A binder for this site has two chemical demands to meet: pairing with the polar backbone of an exposed strand, and covering the largely nonpolar side chains beside it. The target is a putative restriction endonuclease domain-containing protein from Cyanophyceae, and the binder is a 67-residue miniprotein. All structures and binding effects here are computed, not measured.

Target sequence: MTVTTAKWTLEDYHRMIEVGLLYGRQVELLNGEVVEMPPEGPLHAQLSTDAADYLRSLLGEKALVRDAKPITIPETSSEPEPDLAIVQPLRQVYRTRHPYPENVFWVIEEGEH

Starting binder: MSKIEVLYIDLDEESGIYSYRIVTVDPETLEKTLDEPSRRIKVAPFDSPRDFLYYALEKGVEKLEEL

The binder's first strand runs along target residues 107 to 111, and its helix lies against the target's helix. Edited residues always belong to the binder.

Problem 1. Binder Glu31 touches target Leu30, Ile73 and Ser78, and binder Leu34 touches target Pro80 and Glu109. Could phenylalanine in place of Glu31, with valine in place of Leu34, boost affinity?

Solution. No, predicted binding stays about level. Phe31 reaches target Pro80, Pro82 and Glu109, while Val34 makes no lasting contact, so gains and losses may cancel. The starting design remains the current lead.

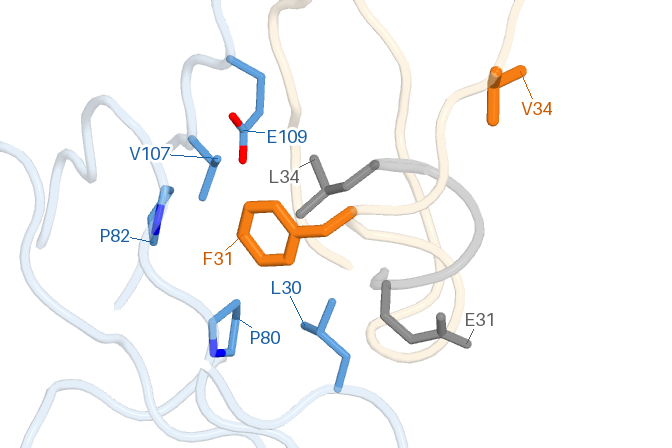
Phe31 and Val34 near target Pro80, Pro82 and Glu109, with the old binder overlaid on the new pose, old side chains gray, new ones orange and target residues blue. Only one of the repeated predictions is pictured each time, with dashes for its possible hydrogen bonds; some don't hold up in repeat predictions, and the text doesn't count them.

Problem 2. Ser2 has no regular partner, while Glu5 rests on target Trp106 and forms a backbone hydrogen bond with target Val107. Is binding better with lysine in place of Ser2 and valine in place of Glu5?

Solution. Yes, it is predicted to be better, and both edits are kept. Lys2 meets target Phe105, and Val5 adds a backbone hydrogen bond to that residue. Valine favors strands and may extend the pairing, though either edit could be responsible.

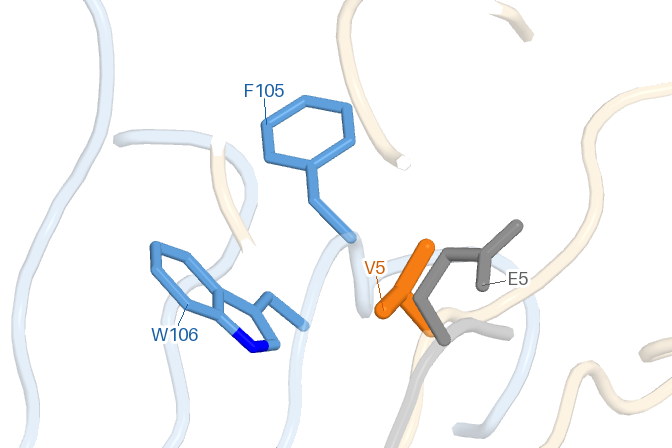
Valine in place of Glu5, beside target Phe105 and Trp106.

Problem 3. Val6 lies against target Val107. Before isoleucine in place of Val6 goes on the order sheet, does it hurt binding?

Solution. No, it is computed to be essentially neutral and is not kept. Ile6 touches the same residue, so its extra carbon apparently adds little.

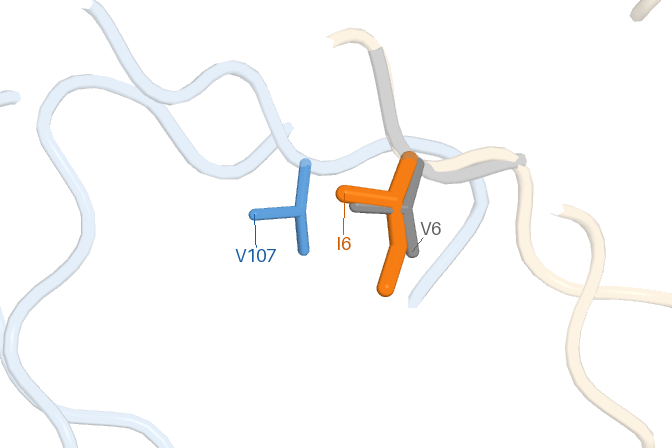
Isoleucine in place of Val6, beside target Val107.

Problem 4. Lys2 contacts target Phe105, and Ile4 contacts target Pro101 and Val104. Good or bad for binding: isoleucine in place of Lys2 and phenylalanine in place of Ile4?

Solution. Very bad, by prediction, and both are dropped. No reliable bound arrangement emerges. A rigid ring may crowd position 4, but there are no contacts to confirm this.

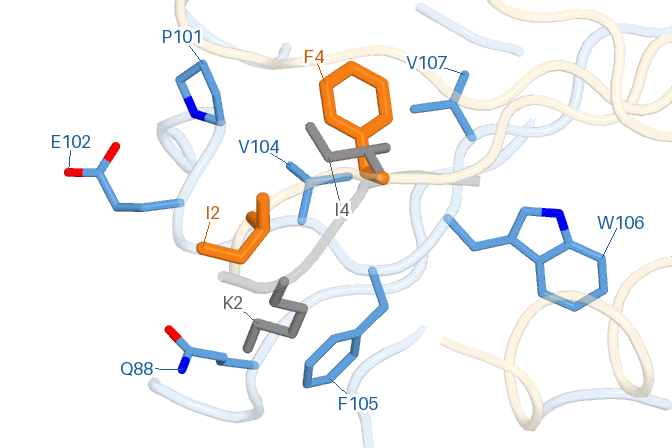
Ile2 and Phe4, with target Pro101, Val104 and Phe105.

Problem 5. Ile9 pairs through its backbone with target Glu109 and Gly111. Leu57 touches target Ala51, Tyr54 and Trp106, and Leu64 also touches that tryptophan. Could tyrosine in place of Ile9, glutamine in place of Leu57 and methionine in place of Leu64 strengthen binding?

Solution. No, they likely weaken it greatly and are discarded. The binder's placement becomes uncertain. Burying a polar amide at position 57 is one plausible cost among the three edits.

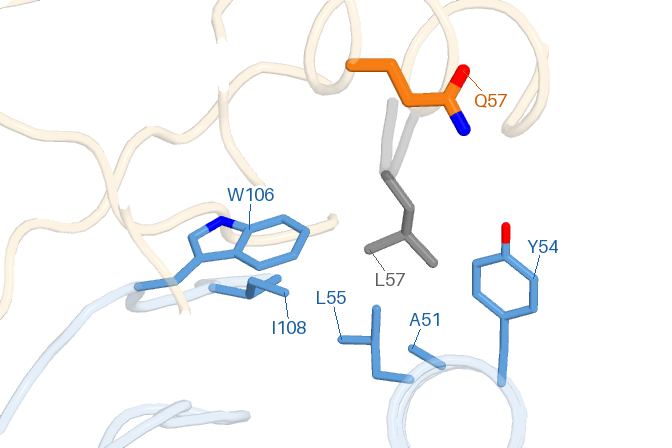
Glutamine in place of Leu57, overlaid on the earlier pose near target Ala51, Tyr54 and Trp106.

Problem 6. Val6 touches target Val107, binder Tyr54 touches the target's own Tyr54, and Leu57 sits against target Ala51, Tyr54 and Trp106. Is binding better with isoleucine in place of Val6, leucine in place of Tyr54 and tyrosine in place of Leu57?

Solution. No, it is predicted to be far worse, so the current lead stands. No convincing complex forms in the model. Since Ile6 alone is neutral, suspicion falls on the helix edits, perhaps on a ring too bulky for position 57.

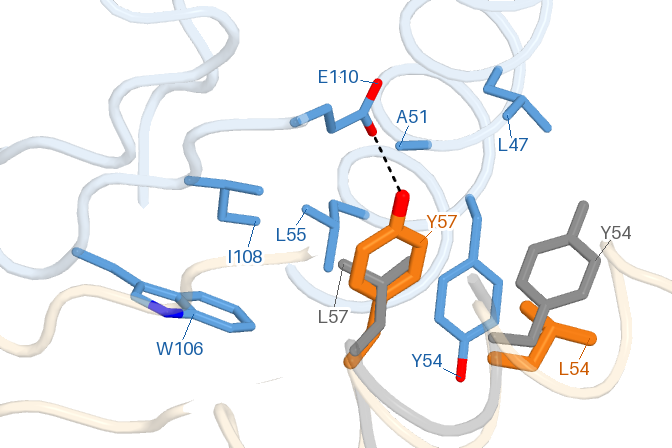
Leu54 and Tyr57, facing target Ala51, Tyr54 and Trp106.

Problem 7. Val61 touches target Trp106. Would ordering tyrosine in place of Val61 harm binding?

Solution. No, it is predicted to help, and Tyr61 joins the current lead. Its ring spans target Leu58 and Trp106, and binder Leu64 now also reaches target Phe105. The larger side chain probably covers nonpolar surface that valine leaves open.

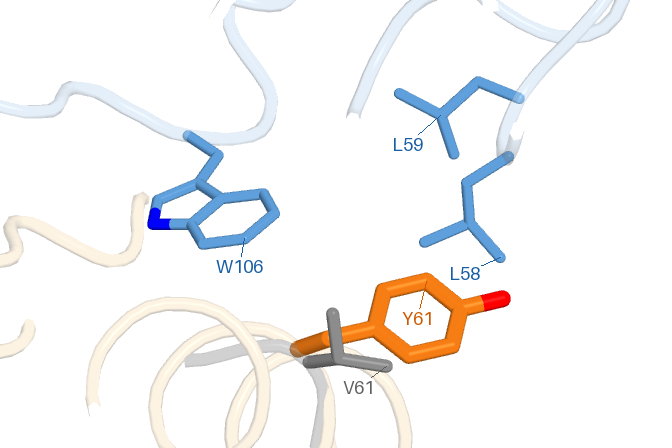
Tyrosine in place of Val61, with target Leu58, Leu59 and Trp106.

Problem 8. Val5 pairs with target Phe105 and Val107 and rests on Trp106, while Leu57 contacts target Ala51 and Tyr54. Good or bad for binding: glutamate in place of Val5 and methionine in place of Leu57?

Solution. Bad, in the prediction, and neither is kept. Met57 additionally reaches target Leu55 and Ile108, but Glu5 loses the backbone bond to Phe105. Shorter strand pairing may outweigh the added packing.

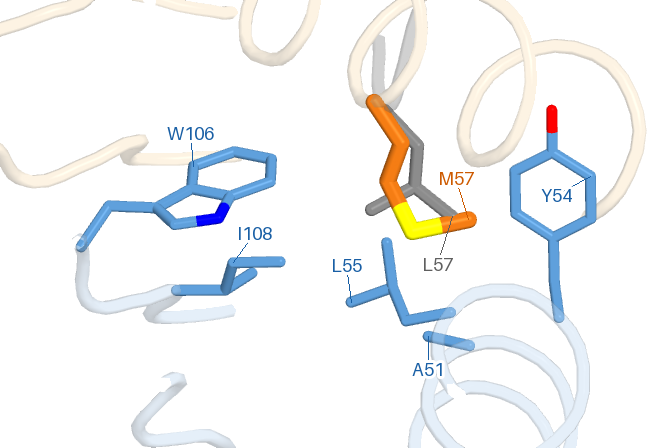
Methionine in place of Leu57, among target Ala51, Tyr54, Leu55 and Ile108.

Problem 9. Leu7 pairs with target Val107 and Glu109 and touches Ile108. Leu57 meets target Ala51 and Tyr54, and Leu64 meets target Phe105 and Trp106. Could isoleucine in place of Leu7, valine in place of Leu57 and lysine in place of Leu64 raise affinity?

Solution. No, they likely lower it sharply and are set aside. With no dependable pose, the cause is unclear. Valine suits helices poorly, and lysine brings charge to an aromatic patch.

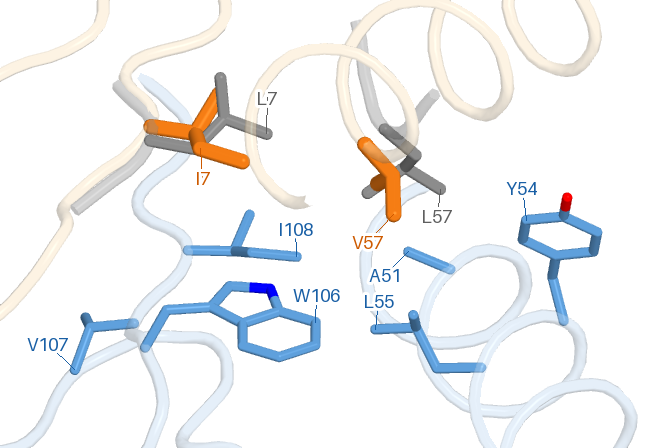
Ile7 and Val57, near target Ala51, Tyr54 and Ile108.

Problem 10. Binder Tyr54 lies on target Tyr54, and Gly60 only grazes target Trp106. Is binding better with phenylalanine in place of Tyr54 and threonine in place of Gly60?

Solution. No, it is modelled as worse, and the current lead is unchanged. Phe54 adds contact with target Asp50, and Thr60 presses on Trp106, but binder Val5 loses that tryptophan and binder Asp10 loses target His113. Branched threonine may fit awkwardly here.

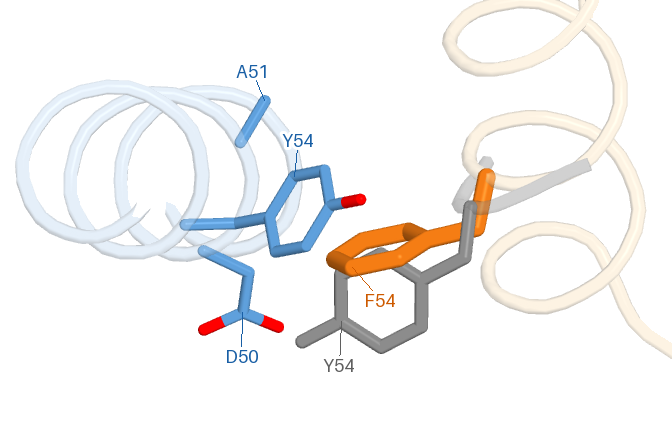
Phenylalanine in place of binder Tyr54, with target Asp50, Ala51 and Tyr54.

Problem 11. Ile9 pairs with target Glu109 and Gly111, binder Leu30 touches target Ile73 and Pro101, and Leu53 touches target Leu47 and Ala51. Before glutamate in place of Ile9, tyrosine in place of Leu30 and methionine in place of Leu53 are ordered, do they hurt binding?

Solution. Yes, predicted binding suffers badly, and none is kept. The model cannot place the binder with confidence. Glu9 might be repelled by the target's nearby glutamates, but the edits cannot be judged separately.

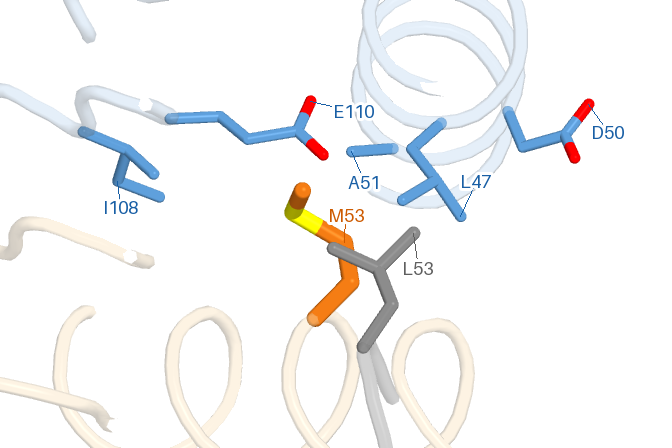
Methionine in place of Leu53, near target Leu47, Asp50 and Ala51.

Problem 12. Leu11 contacts target Leu47, binder Tyr54 contacts target Tyr54, and Gly60 skims target Trp106. Good or bad for binding: isoleucine in place of Leu11, phenylalanine in place of Tyr54 and serine in place of Gly60?

Solution. Good, as computed, and all three enter the current lead. Ser60 touches target Trp106 and hydrogen-bonds to it, Phe54 again adds Asp50, and Ile11 hardly reaches Leu47. Phe54 also appears in the unfavorable trial 10, so the difference points to Ser60 or Ile11. Serine's new hydrogen bond is the likelier explanation.

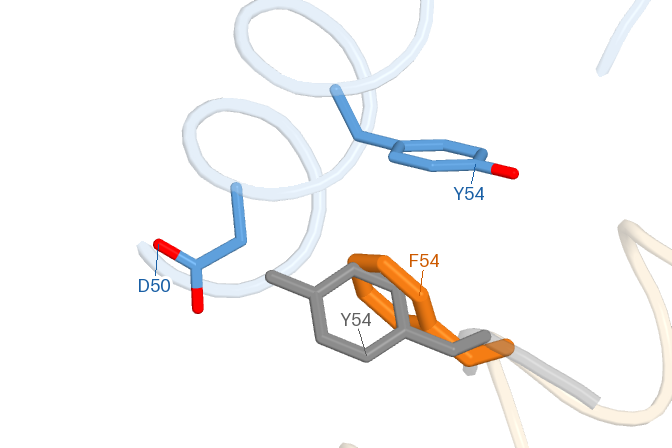
Phenylalanine in place of binder Tyr54, beside target Asp50 and Tyr54.

Problem 13. Val5 pairs with target Phe105 and Val107, Ser60 hydrogen-bonds to target Trp106, and both lie against that ring. Could alanine in place of Val5 and alanine in place of Ser60 boost affinity?

Solution. No, they likely reduce it greatly and are dropped. Both alanines still touch Trp106, but the hydrogen bonds to Phe105 and Trp106 vanish. Nonpolar contact alone seems a poor substitute.

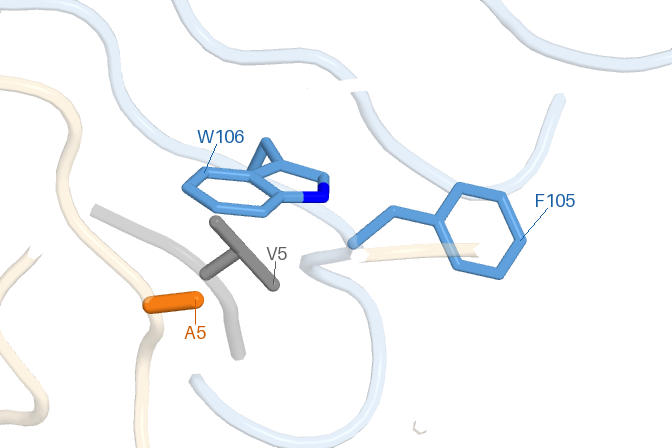
Alanine in place of Val5, beside target Phe105 and Trp106.

Problem 14. Tyr8 rests on target Glu109. Is binding better with arginine in place of Tyr8?

Solution. No, it is predicted to be about the same, and Tyr8 stays. Arg8 forms a salt bridge with Glu109, which may only repay the lost ring contact and the cost of shedding water.

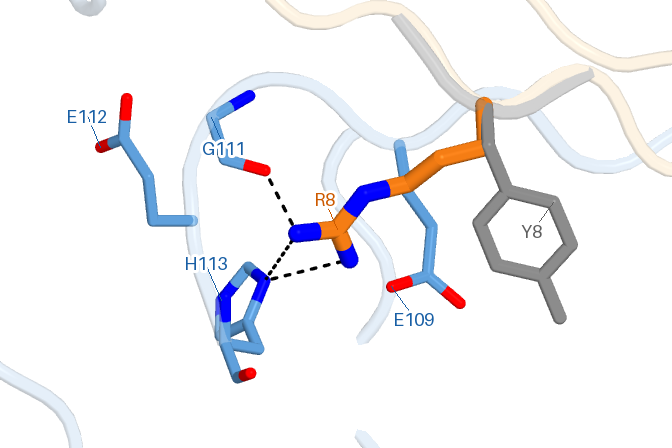
Arginine in place of Tyr8, near target Glu109 and Glu112.

Problem 15. Glu13 touches target Leu43. Would ordering aspartate in place of Glu13 harm binding?

Solution. No, it is expected to be neutral, and Glu13 stays. The shorter Asp13 scarcely reaches Leu43, suggesting that this contact matters little.

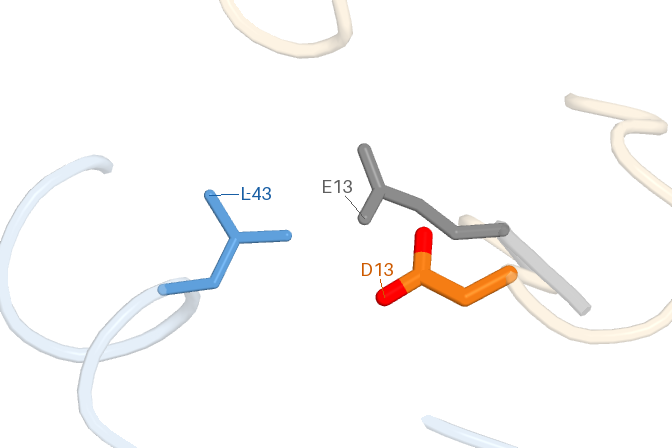
Aspartate in place of Glu13, beside target Leu43.

Problem 16. Val6 contacts target Val107, and Tyr8 contacts target Glu109. Good or bad for binding: isoleucine in place of Val6 together with arginine in place of Tyr8?

Solution. Neither, by prediction, so the current lead holds. Ile6 keeps its contact and Arg8 makes its salt bridge, but the pair does no more than either alone.

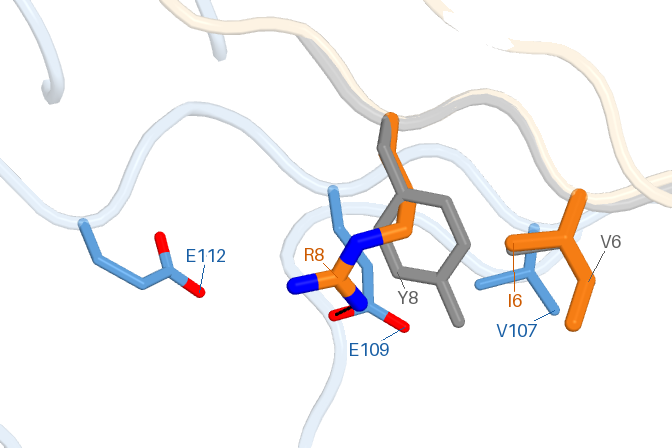
Ile6 and Arg8, with target Val107, Glu109 and Glu112.

The best design comes from trial 12 and carries Lys2, Val5, Ile11, Phe54, Ser60 and Tyr61. It is predicted to bind far better than the start, with a confidently modelled interface.

Final binder: MKKIVVLYIDIDEESGIYSYRIVTVDPETLEKTLDEPSRRIKVAPFDSPRDFLFYALEKSYEKLEEL

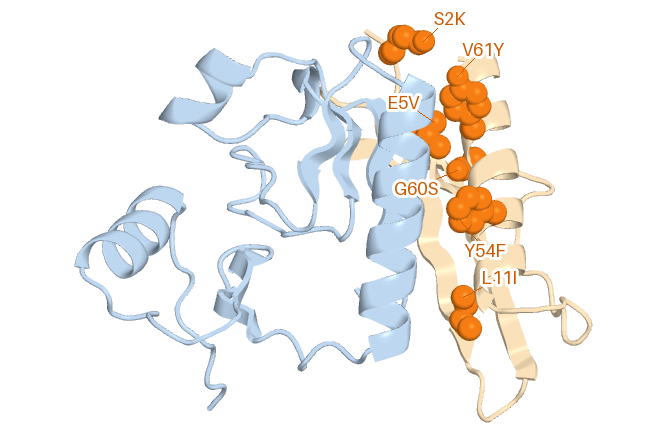
The final complex, with the target pale blue, the binder pale orange and the changed side chains as orange spheres.

The predictions favor a binder that pairs its backbone, through positions 5, 7 and 9, with target Phe105, Val107, Glu109 and Gly111, with strand-forming valine at 5. On the binder's helix, they favor leucines at 53, 57 and 64 against the target's nonpolar surface, an aromatic ring at 54, and Arg50 opposite target Asp50. Target Trp106 appears central, best served by a small hydrogen-bonding serine at 60 and a tyrosine at 61 that also covers target Leu58.

Binder positions 6, 8 and 13 tolerate the substitutions tried without predicted gain. The predictions discourage giving up the hydrogen bonds at 5 and 60, adding a ring at 4, or replacing Ile9 or Leu57, although each warning rests on trials that combine edits.